The binder covered a helical surface of a bacterial four helix bundle protein, where leucines and aromatic side chains lay alongside several arginines. The structures and outcomes that follow were all computed with a structural model and remain unverified predictions.

Target sequence: MTELVPMDGHGTHHMAMAPRRRRNLLHQLDVYRCALQLYQAVRRIVSYFPRGEADLRSQMRRASRSVPFNIGEGVGKRGNARAASYEIALGETKEIIVALDCVEIDKLAPFEEVIAAQDLADRCAAMLTKLIGSVDRGRTP

The starting design, a minibinder of 79 residues: MAKNYTPEEIIERLAEALKNSAEEEAMDEALDLILDILDDPEAMKEAKKFIKSKEFKEIVKESKNSLPTQFLLTVLEAQ

Predicted structure:
Amino acid sequence: MTELVPMDGHGTHHMAMAPRRRRNLLHQLDVYRCALQLYQAVRRIVSYFPRGEADLRSQMRRASRSVPFNIGEGVGKRGNARAASYEIALGETKEIIVALDCVEIDKLAPFEEVIAAQDLADRCAAMLTKLIGSVDRGRTP
Amino acid sequence: MAKNYTPEEIIERLAEALKNSAEEEAMDEALDLILDILDDPEAMKEAKKFIKSKEFKEIVKESKNSLPTQFLLTVLEAQ
Repeated sequence: MTELVPMDGHGTHHMAMAPRRRRNLLHQLDVYRCALQLYQAVRRIVSYFPRGEADLRSQMRRASRSVPFNIGEGVGKRGNARAASYEIALGETKEIIVALDCVEIDKLAPFEEVIAAQDLADRCAAMLTKLIGSVDRGRTP
Repeated sequence: MAKNYTPEEIIERLAEALKNSAEEEAMDEALDLILDILDDPEAMKEAKKFIKSKEFKEIVKESKNSLPTQFLLTVLEAQ
């Protein structure tokens, strides 16, 4: 069965189709932007690490690239497969949040930069959570 | 940090970075340039022309599914 846009009813259906698609594109673009900003912030943060923190640096670099990659994969999918890609991106974002807590505790990067990265990660997680929820509510074939 | 390139220069640098995207620094630069494109409507127009070009198609064939190349395609199709 072909997926149908929920109808507003009552004969004014042409605008309902366009606003829903436009909103989904804007949300995806916003989360892409946030994920890339977080990636840049993480790259800068790990550049402050002493040589003894190579494992943490590698973990954070991998996770920060993985977030935008999995968001991008989700855009090309539908339904549960799309939600699954976004859930992977959310998990990677949460890994970054935990790692940033470690960075803050161990004072591995300037305080203001760590706080800014934590804000970006929180925003990214919130946007992904909303995108995942909108897929679940829509239920697609 | 702050963008200092024209839209055309962004695409030129992106093309070069994508050709070398197996290297970590080139991958990093490609992702940085993609963010610049997302924030600059004129660069977005140039990027949409670029992904239709023969040059980009050659890069995709030689990159063998590089992360920056696949991400760029996905982002621009979402526009």

The binder's helix 2 laid Leu31, Leu35 and Leu38 against the target, while its Glu24, Asp28, Asp32 and Asp39 paired with target arginines. Its helix 5 reached the target's Tyr32, Phe69 and their neighbours. Each variant was made from the incumbent, the best design up to that point.

## Variant 1

With M1Q, L38W, T74Y and V75I, the binder scored far below the starting design. The model could not place it reliably. The binder's Leu38 had rested on the target's Leu29 and Arg33, and its Thr74 and Val75 against the target's Tyr32, while its Met1 lay off the interface. The new rings may have crowded the site, but no mutation could be blamed individually.

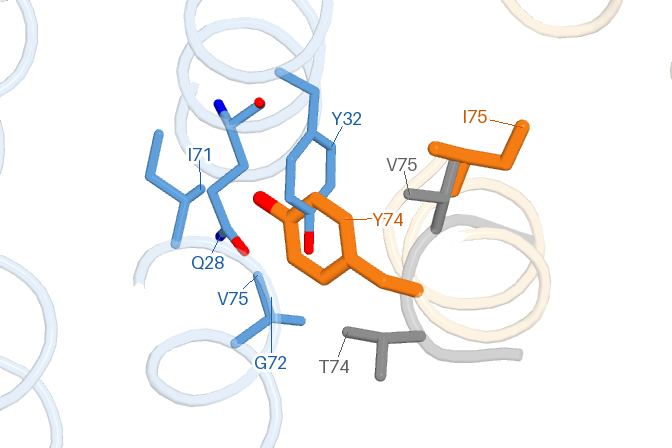
T74Y and V75I are laid onto the earlier pose near the target's Tyr32 and Val75, with old side chains gray, new ones orange and target residues blue. Throughout, dashed lines are the polar contacts of just the one model drawn; the discussion ignores those that don't recur across predictions.

## Variant 2

E58K, L73W and E77A gave a better predicted binder. None of these positions, one in helix 4 and the others in helix 5, touched the target steadily before or after. The pose shifted, and the binder's Phe71 traded the target's Leu36 for Gly72. The contacts did not explain the gain. All three mutations were carried forward.

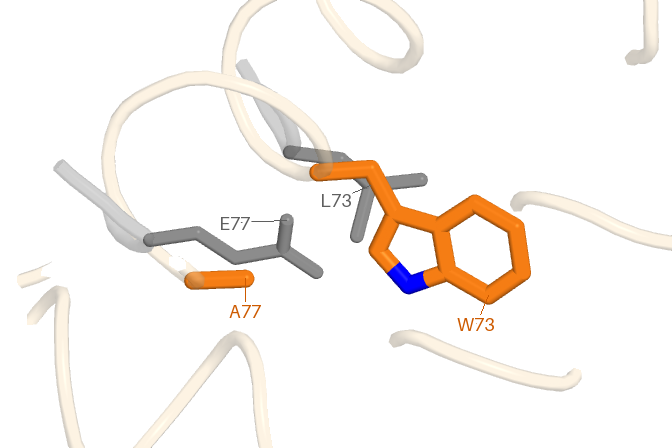
L73W and E77A are shown, with no target residue close enough to draw.

## Variant 3

L38N made binding far less likely, by the model. The binder's leucine had nestled against the target's Arg33, with a backbone hydrogen bond to it as well. With asparagine, no dependable pose emerged. A small polar amide was probably a poor partner for the hydrocarbon stem of that arginine.

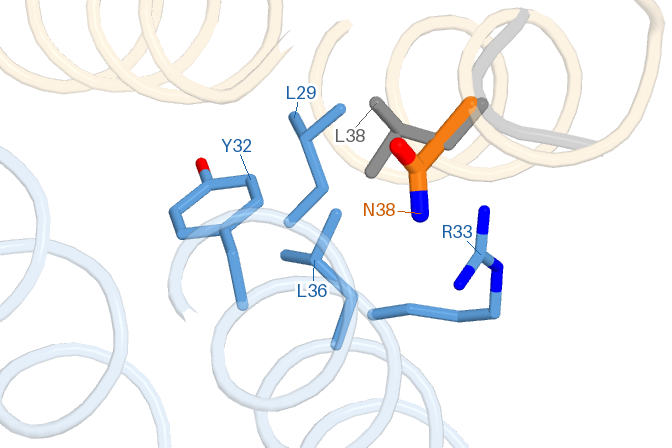
L38N is laid onto the earlier pose beside the target's Leu29, Tyr32, Arg33 and Leu36.

## Variant 4

When L38Y, V75L and Q79I came together, predicted affinity fell sharply. In a shifted pose, the binder's Tyr38 lay against the target's Leu29 and Tyr32, having lost Arg33. The binder's Leu75 and Ile79 no longer reached the target's Leu29. Position 38 seemed to need leucine's shape as well as its hydrophobicity, although only the asparagine had been tested alone.

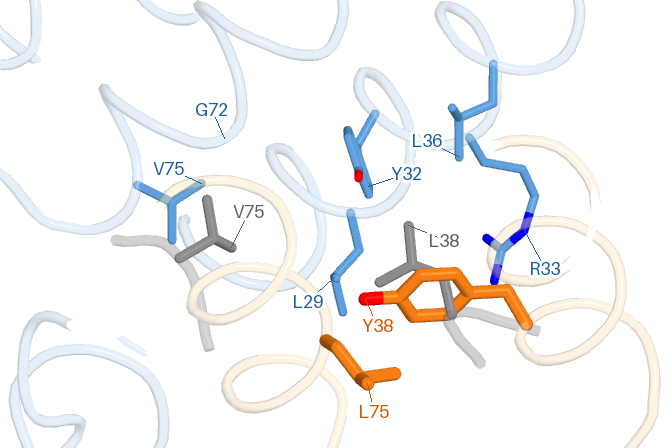
L38Y and V75L appear near the target's Leu29, Tyr32 and Arg33.

## Variant 5

D28S scored far below the incumbent. From helix 2, the binder's aspartate had formed salt bridges with the target's Arg61 and Arg65 and a hydrogen bond with its Tyr39. Serine left the model without a trustworthy complex. Short and uncharged, it presumably could not hold that network together.

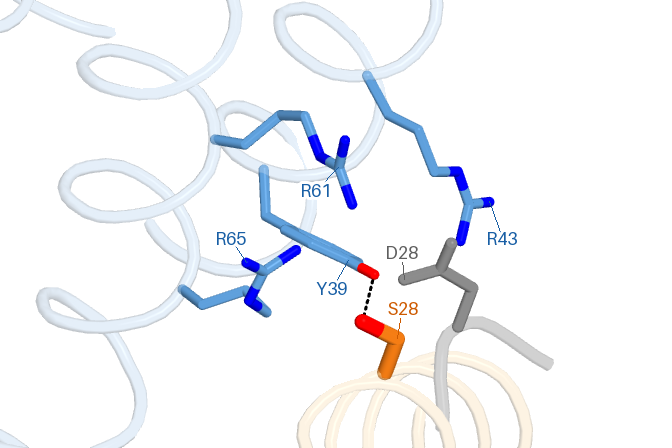
D28S is shown with the target's Tyr39, Arg43, Arg61 and Arg65.

## Variant 6

L76A raised predicted affinity by a large margin. Neither side chain at this helix 5 position made lasting contact with the target, yet the pose moved. The binder's Ser66 gained a hydrogen bond to the target's Glu73, and its Gln70 bonded to the target's Tyr32 and the backbone of Phe69. Meanwhile the binder's Leu67 and Phe71 lost packing. Removing bulk may have let the helix settle differently. This variant became the incumbent.

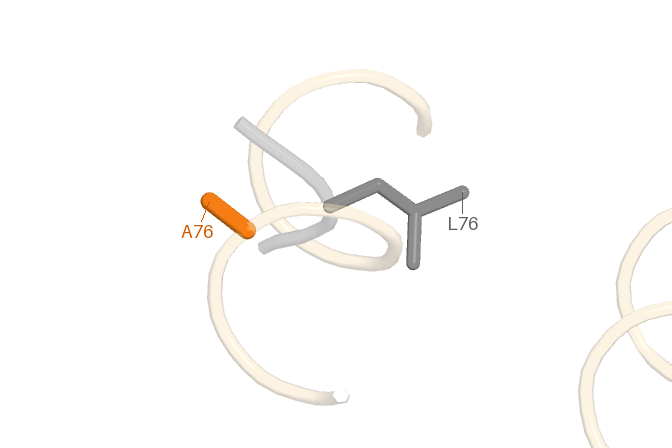
L76A is shown with the old binder laid onto the new pose and no target residue near enough to draw.

## Variant 7

Combining E24V, L35F, D39P and L67V produced a far poorer predicted binder. Its placement was uncertain. The mutations removed the acids that had paired with the target's Arg65 and Arg33, and enlarged a leucine that had sat against the target's Leu36, Gln37 and Gln40. The binder's Leu67 had only grazed the target. Proline may also have disturbed helix 2, but these effects could not be separated.

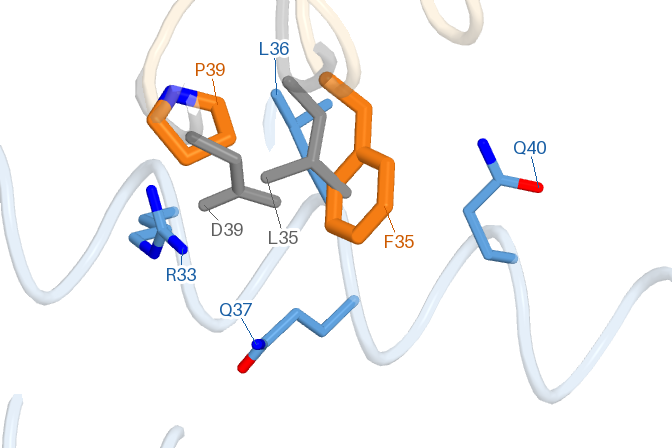
L35F and D39P are drawn beside the target's Arg33, Leu36, Gln37 and Gln40.

## Variant 8

I51V, F56Y, S66G and A77S left predicted affinity about the same. The first two lay away from the target, in helices 3 and 4. The binder's Gly66 lost the hydrogen bond to the target's Glu73, and its Ser77 only brushed the target's Leu29, where alanine had packed. The binder's Gln70 switched its bond from the target's Tyr32 to Glu73, perhaps compensating. The incumbent stayed.

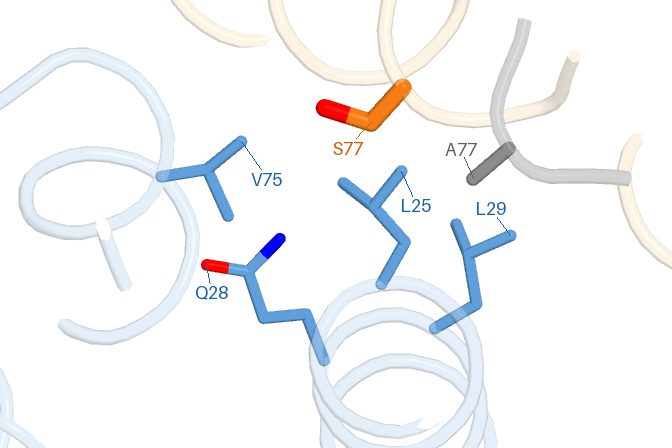
A77S is shown near the target's Leu25, Leu29 and Val75.

## Variant 9

The variant carrying D32S, W73Q, A77M and Q79K was much less likely to bind, by the model. The binder's Asp32 had formed a salt bridge with the target's Arg43 and a hydrogen bond with Gln40, and serine kept neither. In the incumbent, the binder's Trp73 had come to rest on the target's Leu25 and Val75, and its Ala77 on Leu29. Their replacements lost hold as the pose shifted, and Lys79 stayed off the interface. Losses on both helices plausibly added up.

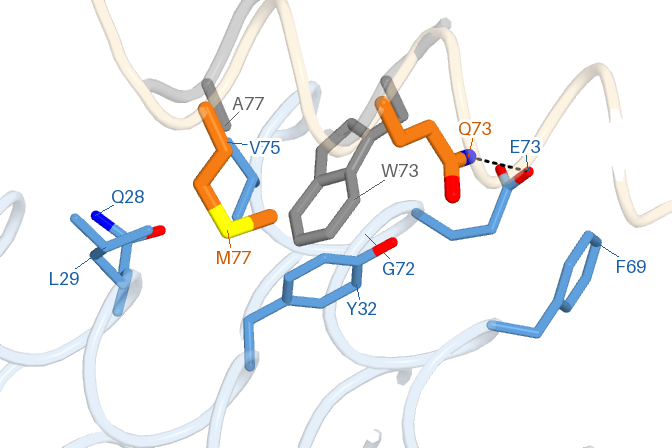
W73Q and A77M are shown with the old binder laid onto the new pose, near the target's Leu29, Tyr32 and Val75.

## Variant 10

With Q70V, predicted affinity was lower. The binder's valine packed against the target's Tyr32 and Gly72, but lacked the amide that had bonded to Tyr32 and the backbone of Phe69. The binder's Ile34 and Leu38 also gained packing on that tyrosine, apparently too little to repay the lost hydrogen bonds.

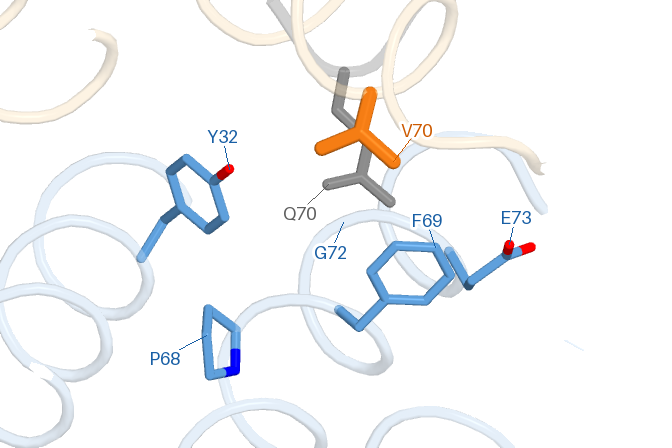
Q70V appears among the target's Tyr32, Phe69, Gly72 and Glu73.

## Variant 11

L31F scored far below the incumbent. The binder's phenylalanine touched the target's Leu36 and Tyr39, just as leucine had. However, the pose shifted, separating the binder's Met27 from the target's Phe69 and breaking the binder's hydrogen bonds from Ser66 to Glu73 and from Gln70 to Tyr32. In this sequence context, the ring seemed to fit only at its neighbours' expense.

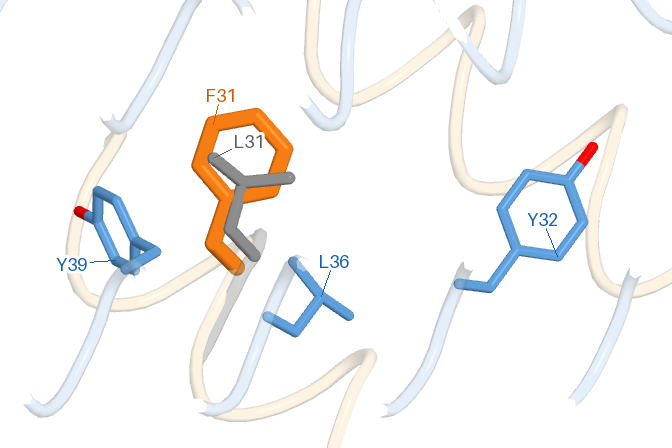
L31F is shown beside the target's Tyr32, Leu36 and Tyr39.

## Variant 12

D39E made no clear difference to predicted affinity. The binder's aspartate had paired with the target's Arg33, whereas the longer glutamate merely skimmed Gln37. That salt bridge therefore appeared dispensable, at least with an acid still present. The mutation was not kept.

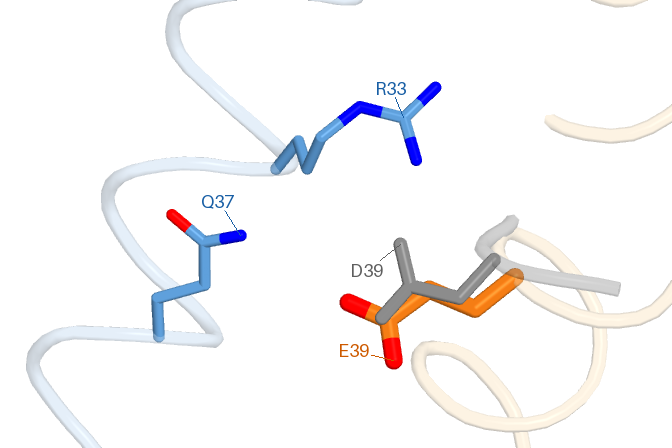
D39E is drawn with the target's Arg33 and Gln37.

## Variant 13

T74V scored level with the incumbent. Replacing a hydroxyl with a methyl turned the binder's glancing contact with the target's Tyr32 into real packing. The binder's Gln70 lost its hydrogen bond to the same tyrosine, so the changes may have cancelled. The incumbent was unchanged.

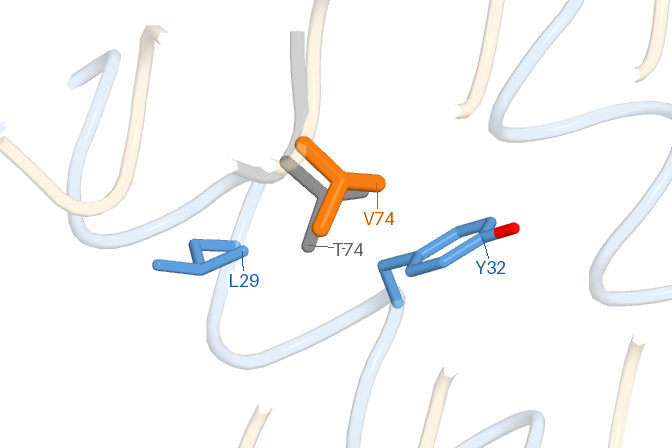
T74V is shown near the target's Leu29 and Tyr32.

## Variant 14

After M27V, predicted affinity fell. The binder's valine still reached the target's Phe69, as methionine had, but the pose moved. The binder's Leu31 and Leu67 closed on that ring, while its Ser66 lost the bond to the target's Glu73. Methionine's longer, flexible chain probably suited the spacing better.

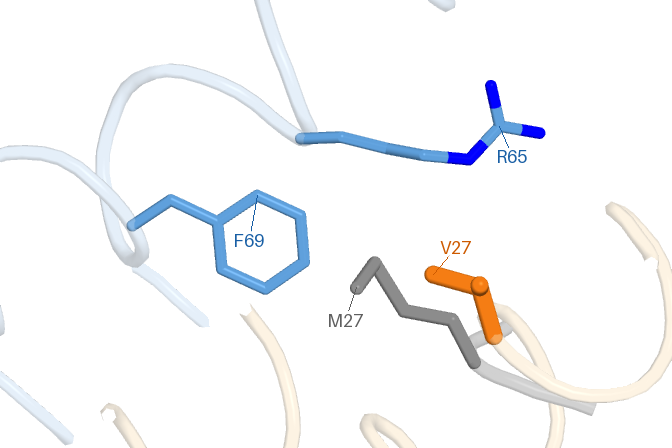
M27V appears beside the target's Arg65 and Phe69.

## Variant 15

K3E, E29K, L31F and T74V together made a better predicted binder. The binder's Phe31 kept the target's Leu36 and Tyr39 and now also reached Arg65, Pro68 and Phe69. The binder's Val74 packed on the target's Tyr32, while its Gln70 again lost the bond there. Its Glu3 and Lys29 had no steady partner on the target.

Alone, L31F had been very costly and T74V neutral, so the gain evidently depended on context. The companion mutations may have let the ring seat more fully, but none could be singled out. All four entered the incumbent.

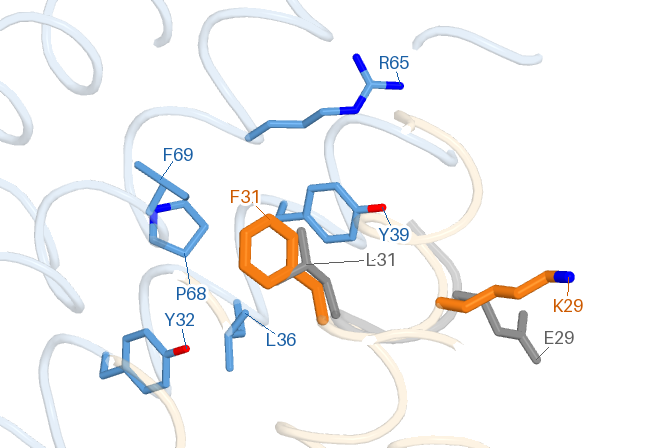
L31F and E29K are shown with the target's Leu36, Tyr39, Arg65, Pro68 and Phe69.

## Variant 16

D32A lowered predicted affinity. The binder's alanine only grazed the target's Tyr39, giving up the salt bridge to Arg43 and the hydrogen bond to Gln40. Serine had lost the same interactions, and this isolated change suggested that the carboxylate itself mattered.

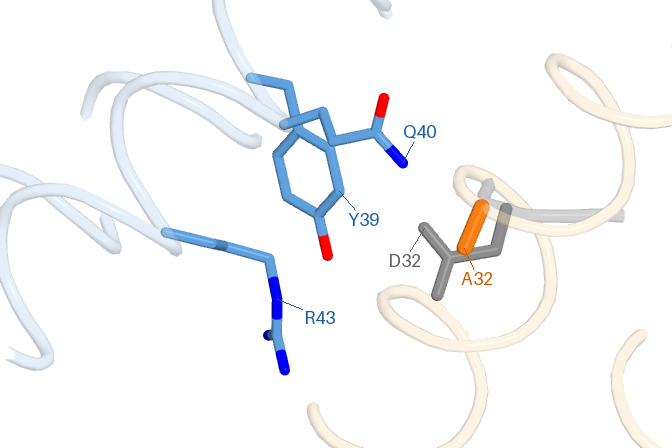
D32A is drawn near the target's Tyr39, Gln40 and Arg43.

## What the target asked of a binder

The best design overall was variant 15, which scored far above the start and had a confidently predicted interface.

Its sequence: MAENYTPEEIIERLAEALKNSAEEEAMDKAFDLILDILDDPEAMKEAKKFIKSKEFKKIVKESKNSLPTQFLWVVAAAQ

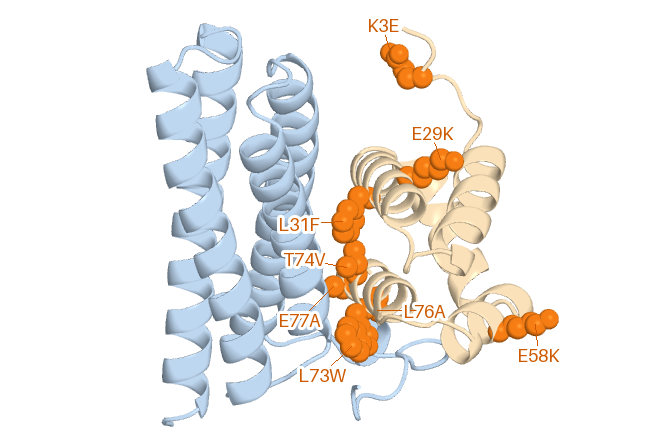
The whole final complex is shown with the target pale blue, the binder pale orange and the side chains that differ from the start as orange spheres.

On the binder's helix 2, the predictions favored aspartate at 28, facing the target's Tyr39, Arg61 and Arg65, and at 32, facing Gln40 and Arg43. The binder's Glu24 also paired with Arg65 but was never changed alone, and either acid served at binder position 39. The preferred nonpolar side chains were methionine at 27, against the target's Phe69, and leucine at 38, against Arg33. The binder's Ile34 and Leu35 covered the target's Leu36. Phenylalanine at binder position 31 was favored only with its companion mutations.

On helix 5, the predictions favored glutamine at 70, bonding to the backbone of the target's Phe69, and a small alanine at 76, off the interface. The binder's Trp73, Val74 and Ala77 covered the target's Val75, Tyr32 and Leu29 respectively, though none showed a benefit in isolation.

The model argued against removing the binder's charge at 28 or 32, shortening Met27, making position 70 nonpolar, or replacing Leu38 with a polar or, less certainly, an aromatic side chain.